# Side chain substitutions in a minibinder against FtsE

The target was the bacterial cell division ATP-binding protein FtsE.

Target sequence: MIQLKQVTFSRTDGTTQRKIIDDLSITINEGQQVALVGDSGSGKTTLLNLLAGLLVPTDGEITVNGHLISHFNDNQLALYRRTIGVIFQHYQLLEALTVADNISFQARLNGFKVEHKQLETLAERLGIKDKLSALPNQLSGGEQQRVGIARAVINHPKVILADEPTGNLDSERSQEVVDLLQALCKERNINLVMVTHSQRLAKQFETQLRLKNGKLYD

Starting binder sequence: MKLLRKMLDKMLEKLESIKDFTDKDAEDFLDELEDEKDQVKSESDDDFDSNVIDIIYDIVKKTIKDLLKKKGEKLDYIRKRILQFLRFLKTFVL

Here is the predicted structure of the unmutated complex.
């Protein structure tokens, strides 16, 4: 469960404070999947970074699965970030690592063993099993995004935050990626928050949050 | 975990300051990272810190060795790969 209570995030612009997120309150219930939509500059990426523990709110409270992360220190935020999955528009795959290593390294850094069968089963589900020994530059954009999904899911998160996860894909491949991501999150009771500019993809979500000028609209 | 963040900031600053990255720079960087690894392992009570620094060292060592074997690779490519890795760790893990 994700709760924001009167969350504000401001940034100083010269001598003036500018509210990027402005007194925002929302509850996302356990296992709920949410599309976050809005124009460029609406605050979508800022909101996602607040949920990821990469930004600390200027005011208000953020609670994720009973933990008040808005009051966490740097060490606690680092531990929190180990428990969530993040999927990027530009993949953010490490070019020196194989596909298998890209999927598993963060879980390994967190002290978890990633069993070979677990990795292969997930890779097979995502259609990238035959690419596990490849480097990222040997993959299509769709395959790279599926590696990003595997990386986000392998450590059993309760929350996945996806930032335009299909922004570099055509319509057909975008549909496939979102369907797969939603199915995986549903099976595992994962809160999915997806930022997208695509109204068509947003309509697949039971809940759509529209952000404009740092505020939520119907 | 503060010790890892200090080590990471130090190593990032060192890599960012090198203008013409050479194979000597790569060897020196790896030697310094090994010294930092040994210091972290001796000073930290946390098994997490020990595990993380081992993995960082192994990945950097493998990256340097693999790329130095390739003819025609620019040495700055090695530097860029290591920077990408360490910056990712700073942003999303530590």
């Amino acid at each position: 469960m994700i709760q924001l209570k009167q969350v504000t995030f401001s940034r100083t612009d010269g001598t003036t404070q500018r509210k990027i997120i402005d007194d925002l309150s929302i509850t996302i219930n356990e296992g709920q999947q949410v599309a976050l939509v809005g124009d460029s500059g609406s605050g979508k990426t800022t909101l996602l970074n607040l949920l990821a523990g990469l930004l600390v709110p200027t005011d208000g409270e953020i609670t994720v699965n009973g933990h008040l992360i808005s009051h966490f220190n740097d060490n606690q935020l680092a531990l929190y970030r180990r428990t969530i999955g993040v999927i990027f528009q530009h993949y953010q795959l490490l070019e020196a690592l194989t596909v298998a290593d890209n999927i598993s390294f963060q879980a390994r850094l967190n002290g978890f063993k990633v069993e070979h069968k677990q990795l292969e089963t997930l890779a097979e589900r995502l259609g990238i099993k035959d690419k596990l020994s490849a480097l990222p530059n040997q993959l299509s954009g769709g395959e790279q995004q599926r590696v990003g999904i595997a990386r986000a899911v392998i450590n059993h998160p309760k929350v996945i935050l996806a930032d335009e996860p299909t922004g570099n894909l055509d319509s057909e491949r975008s549909q496939e990626v979102v369907d797969l991501l939603q199915a995986l999150c549903k099976e595992r009771n994962i809160n999915l928050v997806m930022v997208t500019h695509s109204q068509r993809l947003a309509k697949q979500f039971e809940t759509q949050l529209r952000l404009k000028n740092g505020k939520l609209y119907d | 975990m503060k010790l890892l963040r200090k080590m990471l900031d130090k190593m990032l600053e060192k890599l960012e300051s090198i203008k013409d990255f050479t194979d000597k720079d790569a060897e020196d960087f790896l030697d310094e990272l090994e010294d930092e690894k040994d210091q972290v392992k001796s000073e930290s009570d946390d098994d997490f810190d020990s595990n993380v620094i081992d993995i960082i060292y192994d990945i950097v060592k493998k990256t340097i060795k693999d790329l130095l074997k390739k003819k025609g690779e620019k040495l700055d490519y090695i530097r860029k790969r290591i920077l990408q890795f360490l910056r990712f760790l700073k942003t999303f893990v530590l």

All structures and binding effects described here were predicted by computer, and none was measured.

## 1. Arg81 to Ser

Binder Arg81, in helix 4, lay against target Glu95 and Ala96 and formed a salt bridge with Glu95. Relative to the starting design, serine here was predicted to favor complex formation, and the substitution was carried forward.

Ser81 only grazed Ala96, so the contacts did not explain the gain. Possibly the salt bridge repaid too little of the cost of immobilizing a long, charged side chain and stripping away its water.

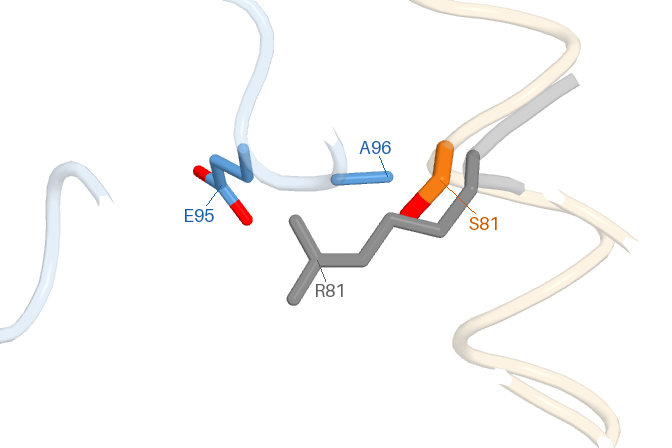
Binder Arg81 to Ser, with the old side chain in gray, the new one in orange, and target Glu95 and Ala96 in blue. Dashes in these pictures mark polar contacts in a single prediction; the description keeps to bonds found in a majority of the models.

## 2. Gln84 to Met

Binder Gln84, in helix 4, hydrogen-bonded to the backbone of target loop residues Leu93 and Glu95 and rested against target Leu94. It seemed that methionine left the predicted affinity lower than in the best design so far, so Gln84 stayed.

Met84 made only slight contact with target Leu93 and Leu94. Elsewhere, binder Arg5 gained contact with target Asn75, and a backbone hydrogen bond to target Arg81 passed from binder Leu94 to binder Thr91. Methionine is about as long as glutamine but has no amide, so the lost bonds to the loop were the likely cause.

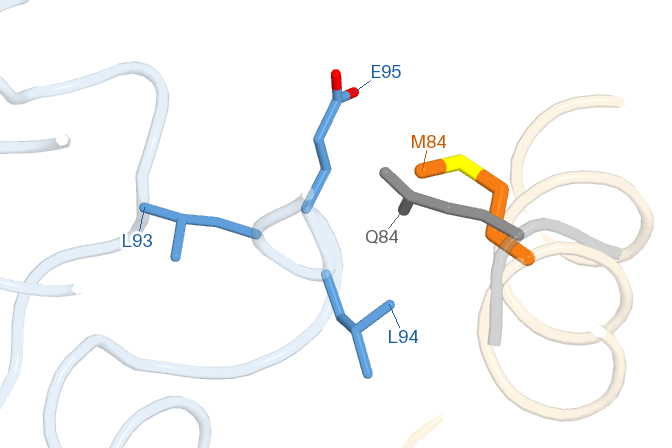
Binder Gln84 to Met, beside target Leu93, Leu94 and Glu95.

## 3. Tyr77 to Arg

Binder Tyr77, in helix 4, brushed target Glu95 and Ala96. Under the substitution to arginine, computed affinity held steady, and the mutant was set aside.

Arg77 just reached target Asn137 and formed no salt bridge with Glu95. Binder Arg5 gained contact with target Asn75, while binder Leu94 lost its backbone hydrogen bond to target Arg81. Trading one marginal contact for another at position 77 apparently mattered little.

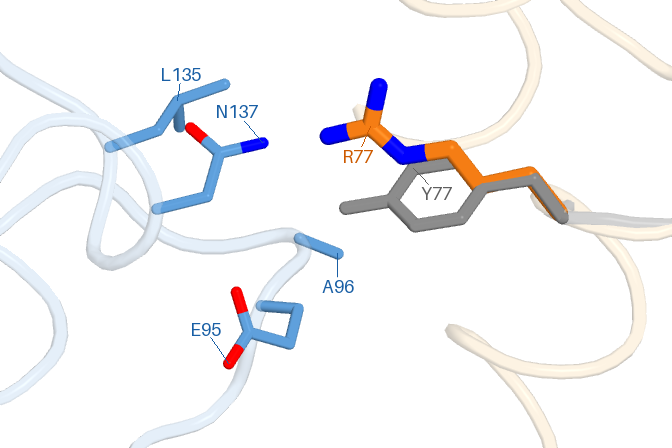
Binder Tyr77 to Arg, with target Glu95, Ala96, Leu135 and Asn137.

## 4. Phe85 to Leu

Binder Phe85, in helix 4, sat against the hydrophobic side chains of target Leu94 and Phe105. All told, the leucine mutant was predicted to bind no differently from the best design so far, and it was not kept.

Leu85 retained only a light touch on target Leu94. Binder Ile56, Ile59 and Leu67 gained contacts with target Leu109, Phe105 and Ala96, respectively, while binder Met1 parted from target Ala78 and binder Phe48 from target Arg82. These shifts may have balanced out, or the aromatic ring may have contributed little.

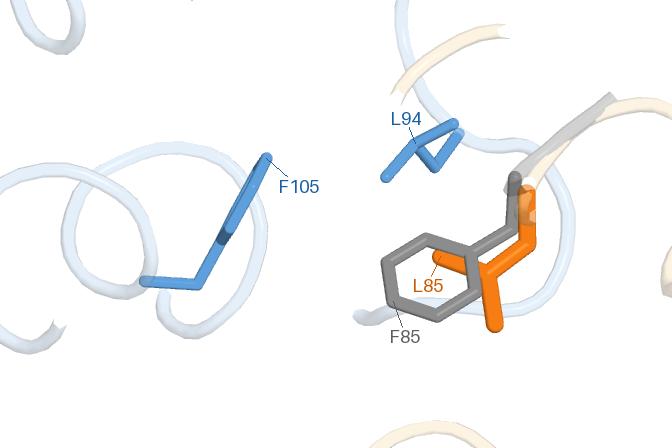
Binder Phe85 to Leu, near target Leu94 and Phe105.

## 5. Gln84 to His

This mutant again replaced binder Gln84, the helix 4 residue bonded to the backbone of target Leu93 and Glu95. Relative to the best design so far, histidine seemed to leave modelled complex formation unaffected, and glutamine was retained.

His84 hydrogen-bonded to target Gln92 and Glu95 and lay against target Leu94 and Glu95. Binder Arg5 and Ile55 gained contacts with target Asn75 and Arg108, respectively, and binder Leu94 lost its backbone bond to target Arg81. Set beside methionine, histidine suggested that position 84 needed a side chain able to hydrogen-bond to this loop, with some freedom in the exact partners.

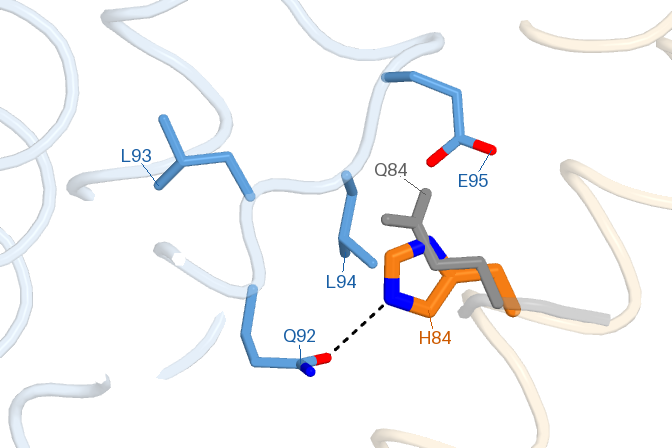
Binder Gln84 to His, beside target Gln92, Leu93, Leu94 and Glu95.

## 6. Phe48 to Lys

Binder Phe48, in helix 3, leaned on target Arg82. Lysine appeared to leave the predicted affinity where it was, and the best design so far did not change.

Lys48 had no lasting contact with the target, unsurprisingly for a positive side chain near an arginine. Since the ring could be removed without evident cost, it probably added little.

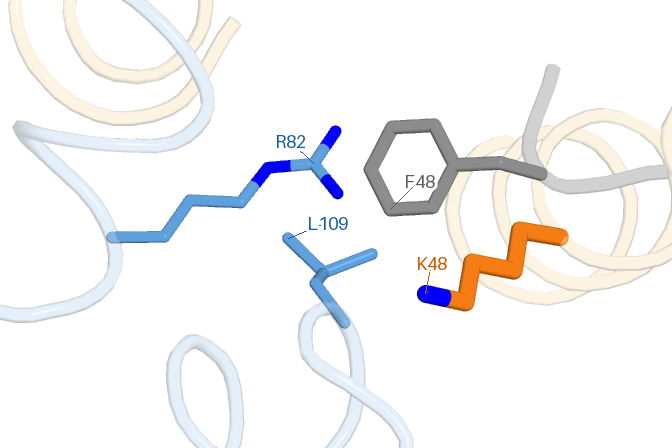
Binder Phe48 to Lys, with target Arg82 and Leu109.

## 7. Tyr77 to His

Binder Tyr77, in helix 4, made only glancing contact with target Glu95 and Ala96. With histidine in its place, computed affinity held steady, and tyrosine stayed.

The smaller ring made no persistent contact with the target. Together with the arginine mutant, this suggested that position 77 lay at the margin of the interface.

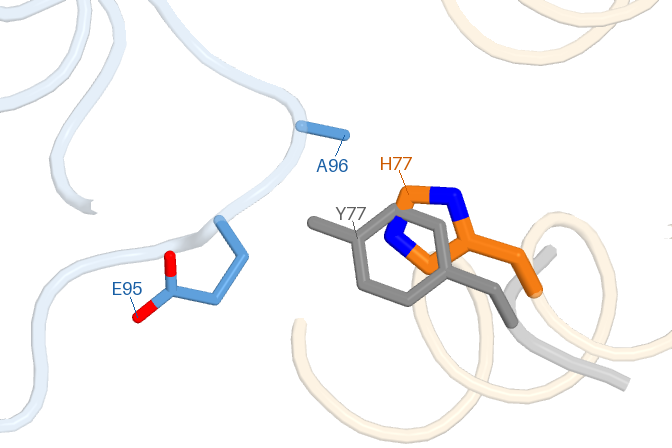
Binder Tyr77 to His, near target Glu95 and Ala96.

## 8. Val52 to Tyr

Binder Val52, in helix 3, made hydrophobic contact with Leu109 in a target helix. All told, the tyrosine mutant was expected to bind about as well as the best design so far, and it was not adopted.

Tyr52 touched target Arg82 as well as Leu109 and hydrogen-bonded to target Arg82 and Asn110. The added contacts brought no predicted benefit, perhaps because the new hydrogen bonds merely replaced bonds to water.

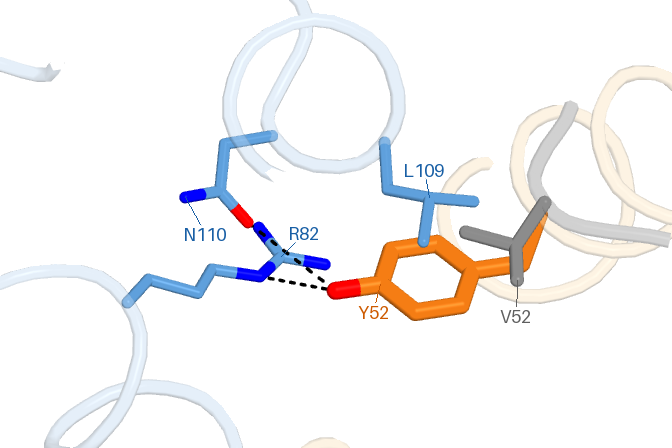
Binder Val52 to Tyr, with target Arg82, Leu109 and Asn110.

## 9. Thr91 to Val

Binder Thr91, in helix 4, lightly touched target Leu54 and Arg81. Relative to the best design so far, valine was predicted to leave complex formation unaffected, so threonine remained.

The backbone of Val91 hydrogen-bonded to target Arg81, while that of binder Leu94 ceased to do so. Valine has nearly the shape of threonine, with a methyl group in place of the hydroxyl, so the hydroxyl was probably dispensable.

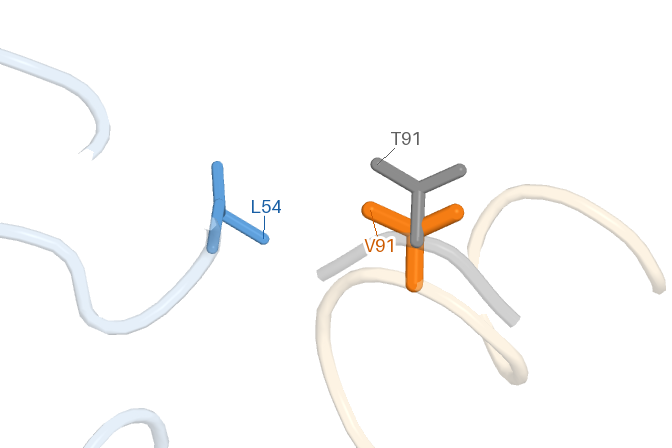
Binder Thr91 to Val, near target Leu54.

## 10. Phe85 to Ile

Binder Phe85, in helix 4, still rested on target Leu94 and Phe105. It seemed that isoleucine left the predicted affinity higher, and it joined Ser81 in the best design so far.

Ile85 only grazed target Leu94, just as Leu85 had, so neither the contacts nor the smaller size explained the gain. Isoleucine branches closer to the backbone than leucine does, and that shape may have fitted better among the neighboring side chains.

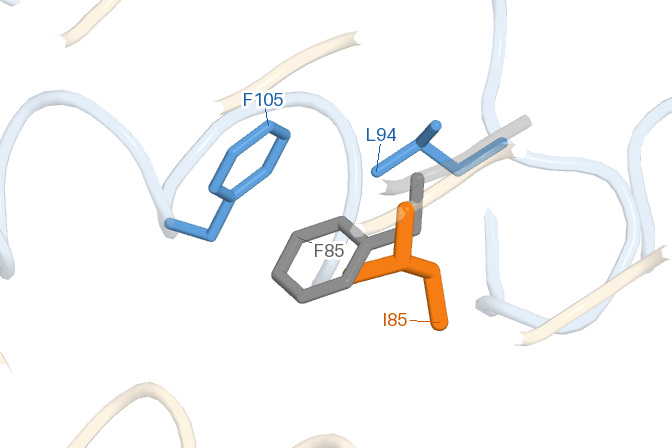
Binder Phe85 to Ile, beside target Leu94 and Phe105.

## 11. Val93 to Phe

Binder Val93, at the end of helix 4, touched target Leu109 and made a backbone hydrogen bond to target Arg82. Under the substitution to phenylalanine, computed affinity went up, and this mutant became the best design so far.

Phe93 kept the backbone bond and nestled among target Arg81, Arg82, Phe105, Gln106 and Leu109. Binder Ile85 gained contact with target Leu97, and binder Phe92 gained a backbone bond to target Arg81. Binder Met1 and Phe88 lost contact with target Arg82 and Arg151, respectively. The ring probably filled space between target helices that valine had left empty. Even arginine and glutamine can line such a site, because their stems are nonpolar.

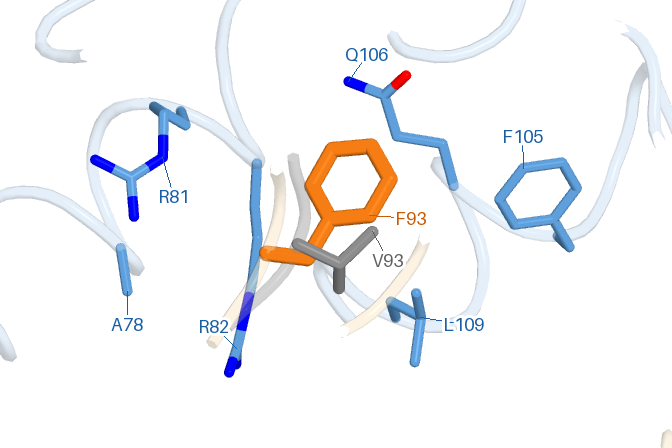
Binder Val93 to Phe, among target Ala78, Arg81, Arg82, Phe105, Gln106 and Leu109.

## 12. Lys62 to Leu

Binder Lys62, in helix 3, formed a salt bridge with target Asp101. All told, the leucine mutant was predicted to bind far more weakly than the best design so far, and it was discarded.

Leu62 found no stable partner on the target. Binder Ile85 also lost contact with target Leu97, as did binder Phe93 with target Arg81. Leucine cannot pair with a carboxylate, and the wider losses suggested that the salt bridge had helped to hold the binder in position.

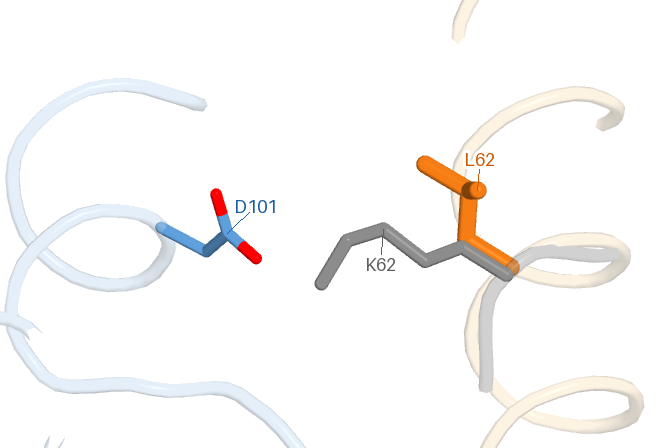
Binder Lys62 to Leu, with target Asp101.

## 13. Phe48 to Gln

In the best design so far, binder Phe48 of helix 3 now lay against target Leu79, Arg82 and Asn110. Relative to that design, glutamine was predicted to favor complex formation, and it was carried forward.

Gln48 only skimmed target Leu79 and Arg82, so the contacts offered no clear explanation. A neutral polar side chain may have suited the surroundings of Arg82 better than a bulky ring or a positive charge. Lysine had been tried before Ile85 and Phe93 were in place, however, so the two mutants were not strictly comparable.

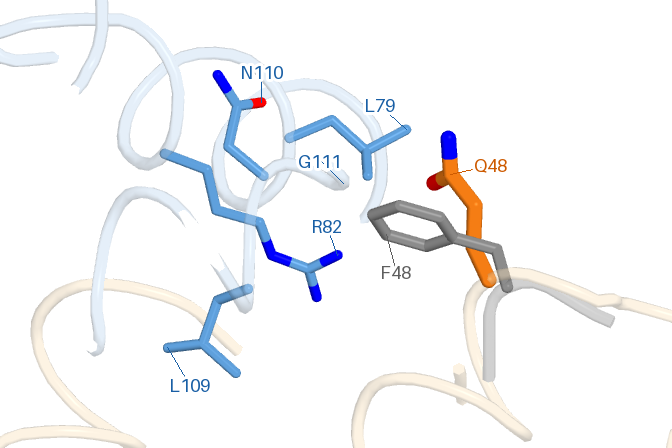
Binder Phe48 to Gln, with target Leu79, Arg82, Leu109, Asn110 and Gly111.

## 14. Phe92 to Asn

Binder Phe92, in helix 4, rested on target Leu54 and Phe88, and its backbone hydrogen-bonded to target Arg81. Asparagine seemed to leave the modelled affinity where it was, and phenylalanine stayed.

Asn92 kept the backbone bond but lost the hydrophobic contacts, and binder Arg5 no longer lay against target Asn75. The backbone may therefore have mattered more than the ring at this position.

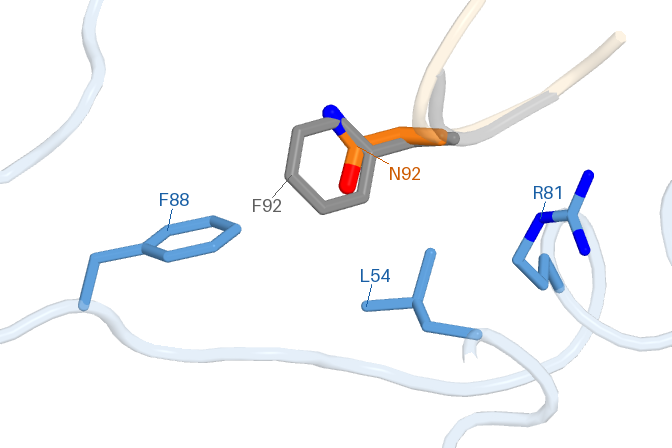
Binder Phe92 to Asn, near target Leu54, Arg81 and Phe88.

## 15. Leu67 to Phe

Binder Leu67, in helix 3, just reached target Ala96. Under the substitution to phenylalanine, predicted affinity held steady, and leucine was retained.

Phe67 made no consistent contact with the target. Extra hydrophobic bulk probably had no cavity to fill at this edge of the interface.

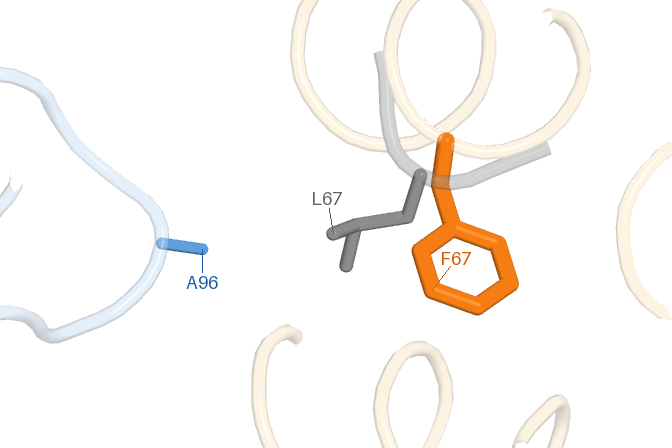
Binder Leu67 to Phe, with target Ala96.

## The final design and what the predictions favored

The best design overall carried Arg81 to Ser, Phe85 to Ile, Val93 to Phe and Phe48 to Gln. It was predicted to bind far better than the starting design, and its interface was modelled with confidence.

Final binder sequence: MKLLRKMLDKMLEKLESIKDFTDKDAEDFLDELEDEKDQVKSESDDDQDSNVIDIIYDIVKKTIKDLLKKKGEKLDYIRKSILQILRFLKTFFL

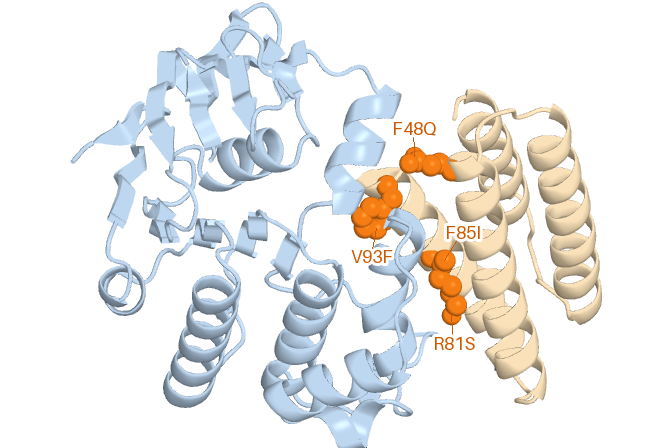
The whole final complex, with the target in pale blue, the binder in pale orange, and the side chains that differ from the start as orange spheres.

The predictions favored a binder whose helices 3 and 4 covered the hydrophobic surface formed by target Leu94, Leu97, Phe105 and Leu109. A large aromatic side chain was preferred to valine at binder position 93, and isoleucine to leucine or phenylalanine at 85. Binder Val52, Ile55, Ile59, Phe88 and Leu89 completed this face, although of these only Val52 was varied.

Among the polar contacts, the predictions favored a positive side chain at binder position 62, opposite target Asp101, and glutamine or histidine at 84, hydrogen-bonded to the target loop around Glu95. The final model also had the backbone of binder residues 92 to 94 bonded to target Arg81 and Arg82. Binder Met1 and Arg5 met the target helix bearing Asn75, and binder Asn51 bonded to the backbone of target Arg108, but these binder residues went untested.

At the margins, neutral polar side chains were favored, namely serine at binder position 81 and glutamine at 48, even though both touched the target less than the residues they replaced. Larger rings at 52 and 67 brought no predicted gain, nor did the substitutions at 77, 91 and 92. The changes to avoid, according to the predictions, were nonpolar replacements for binder Gln84 and, above all, Lys62.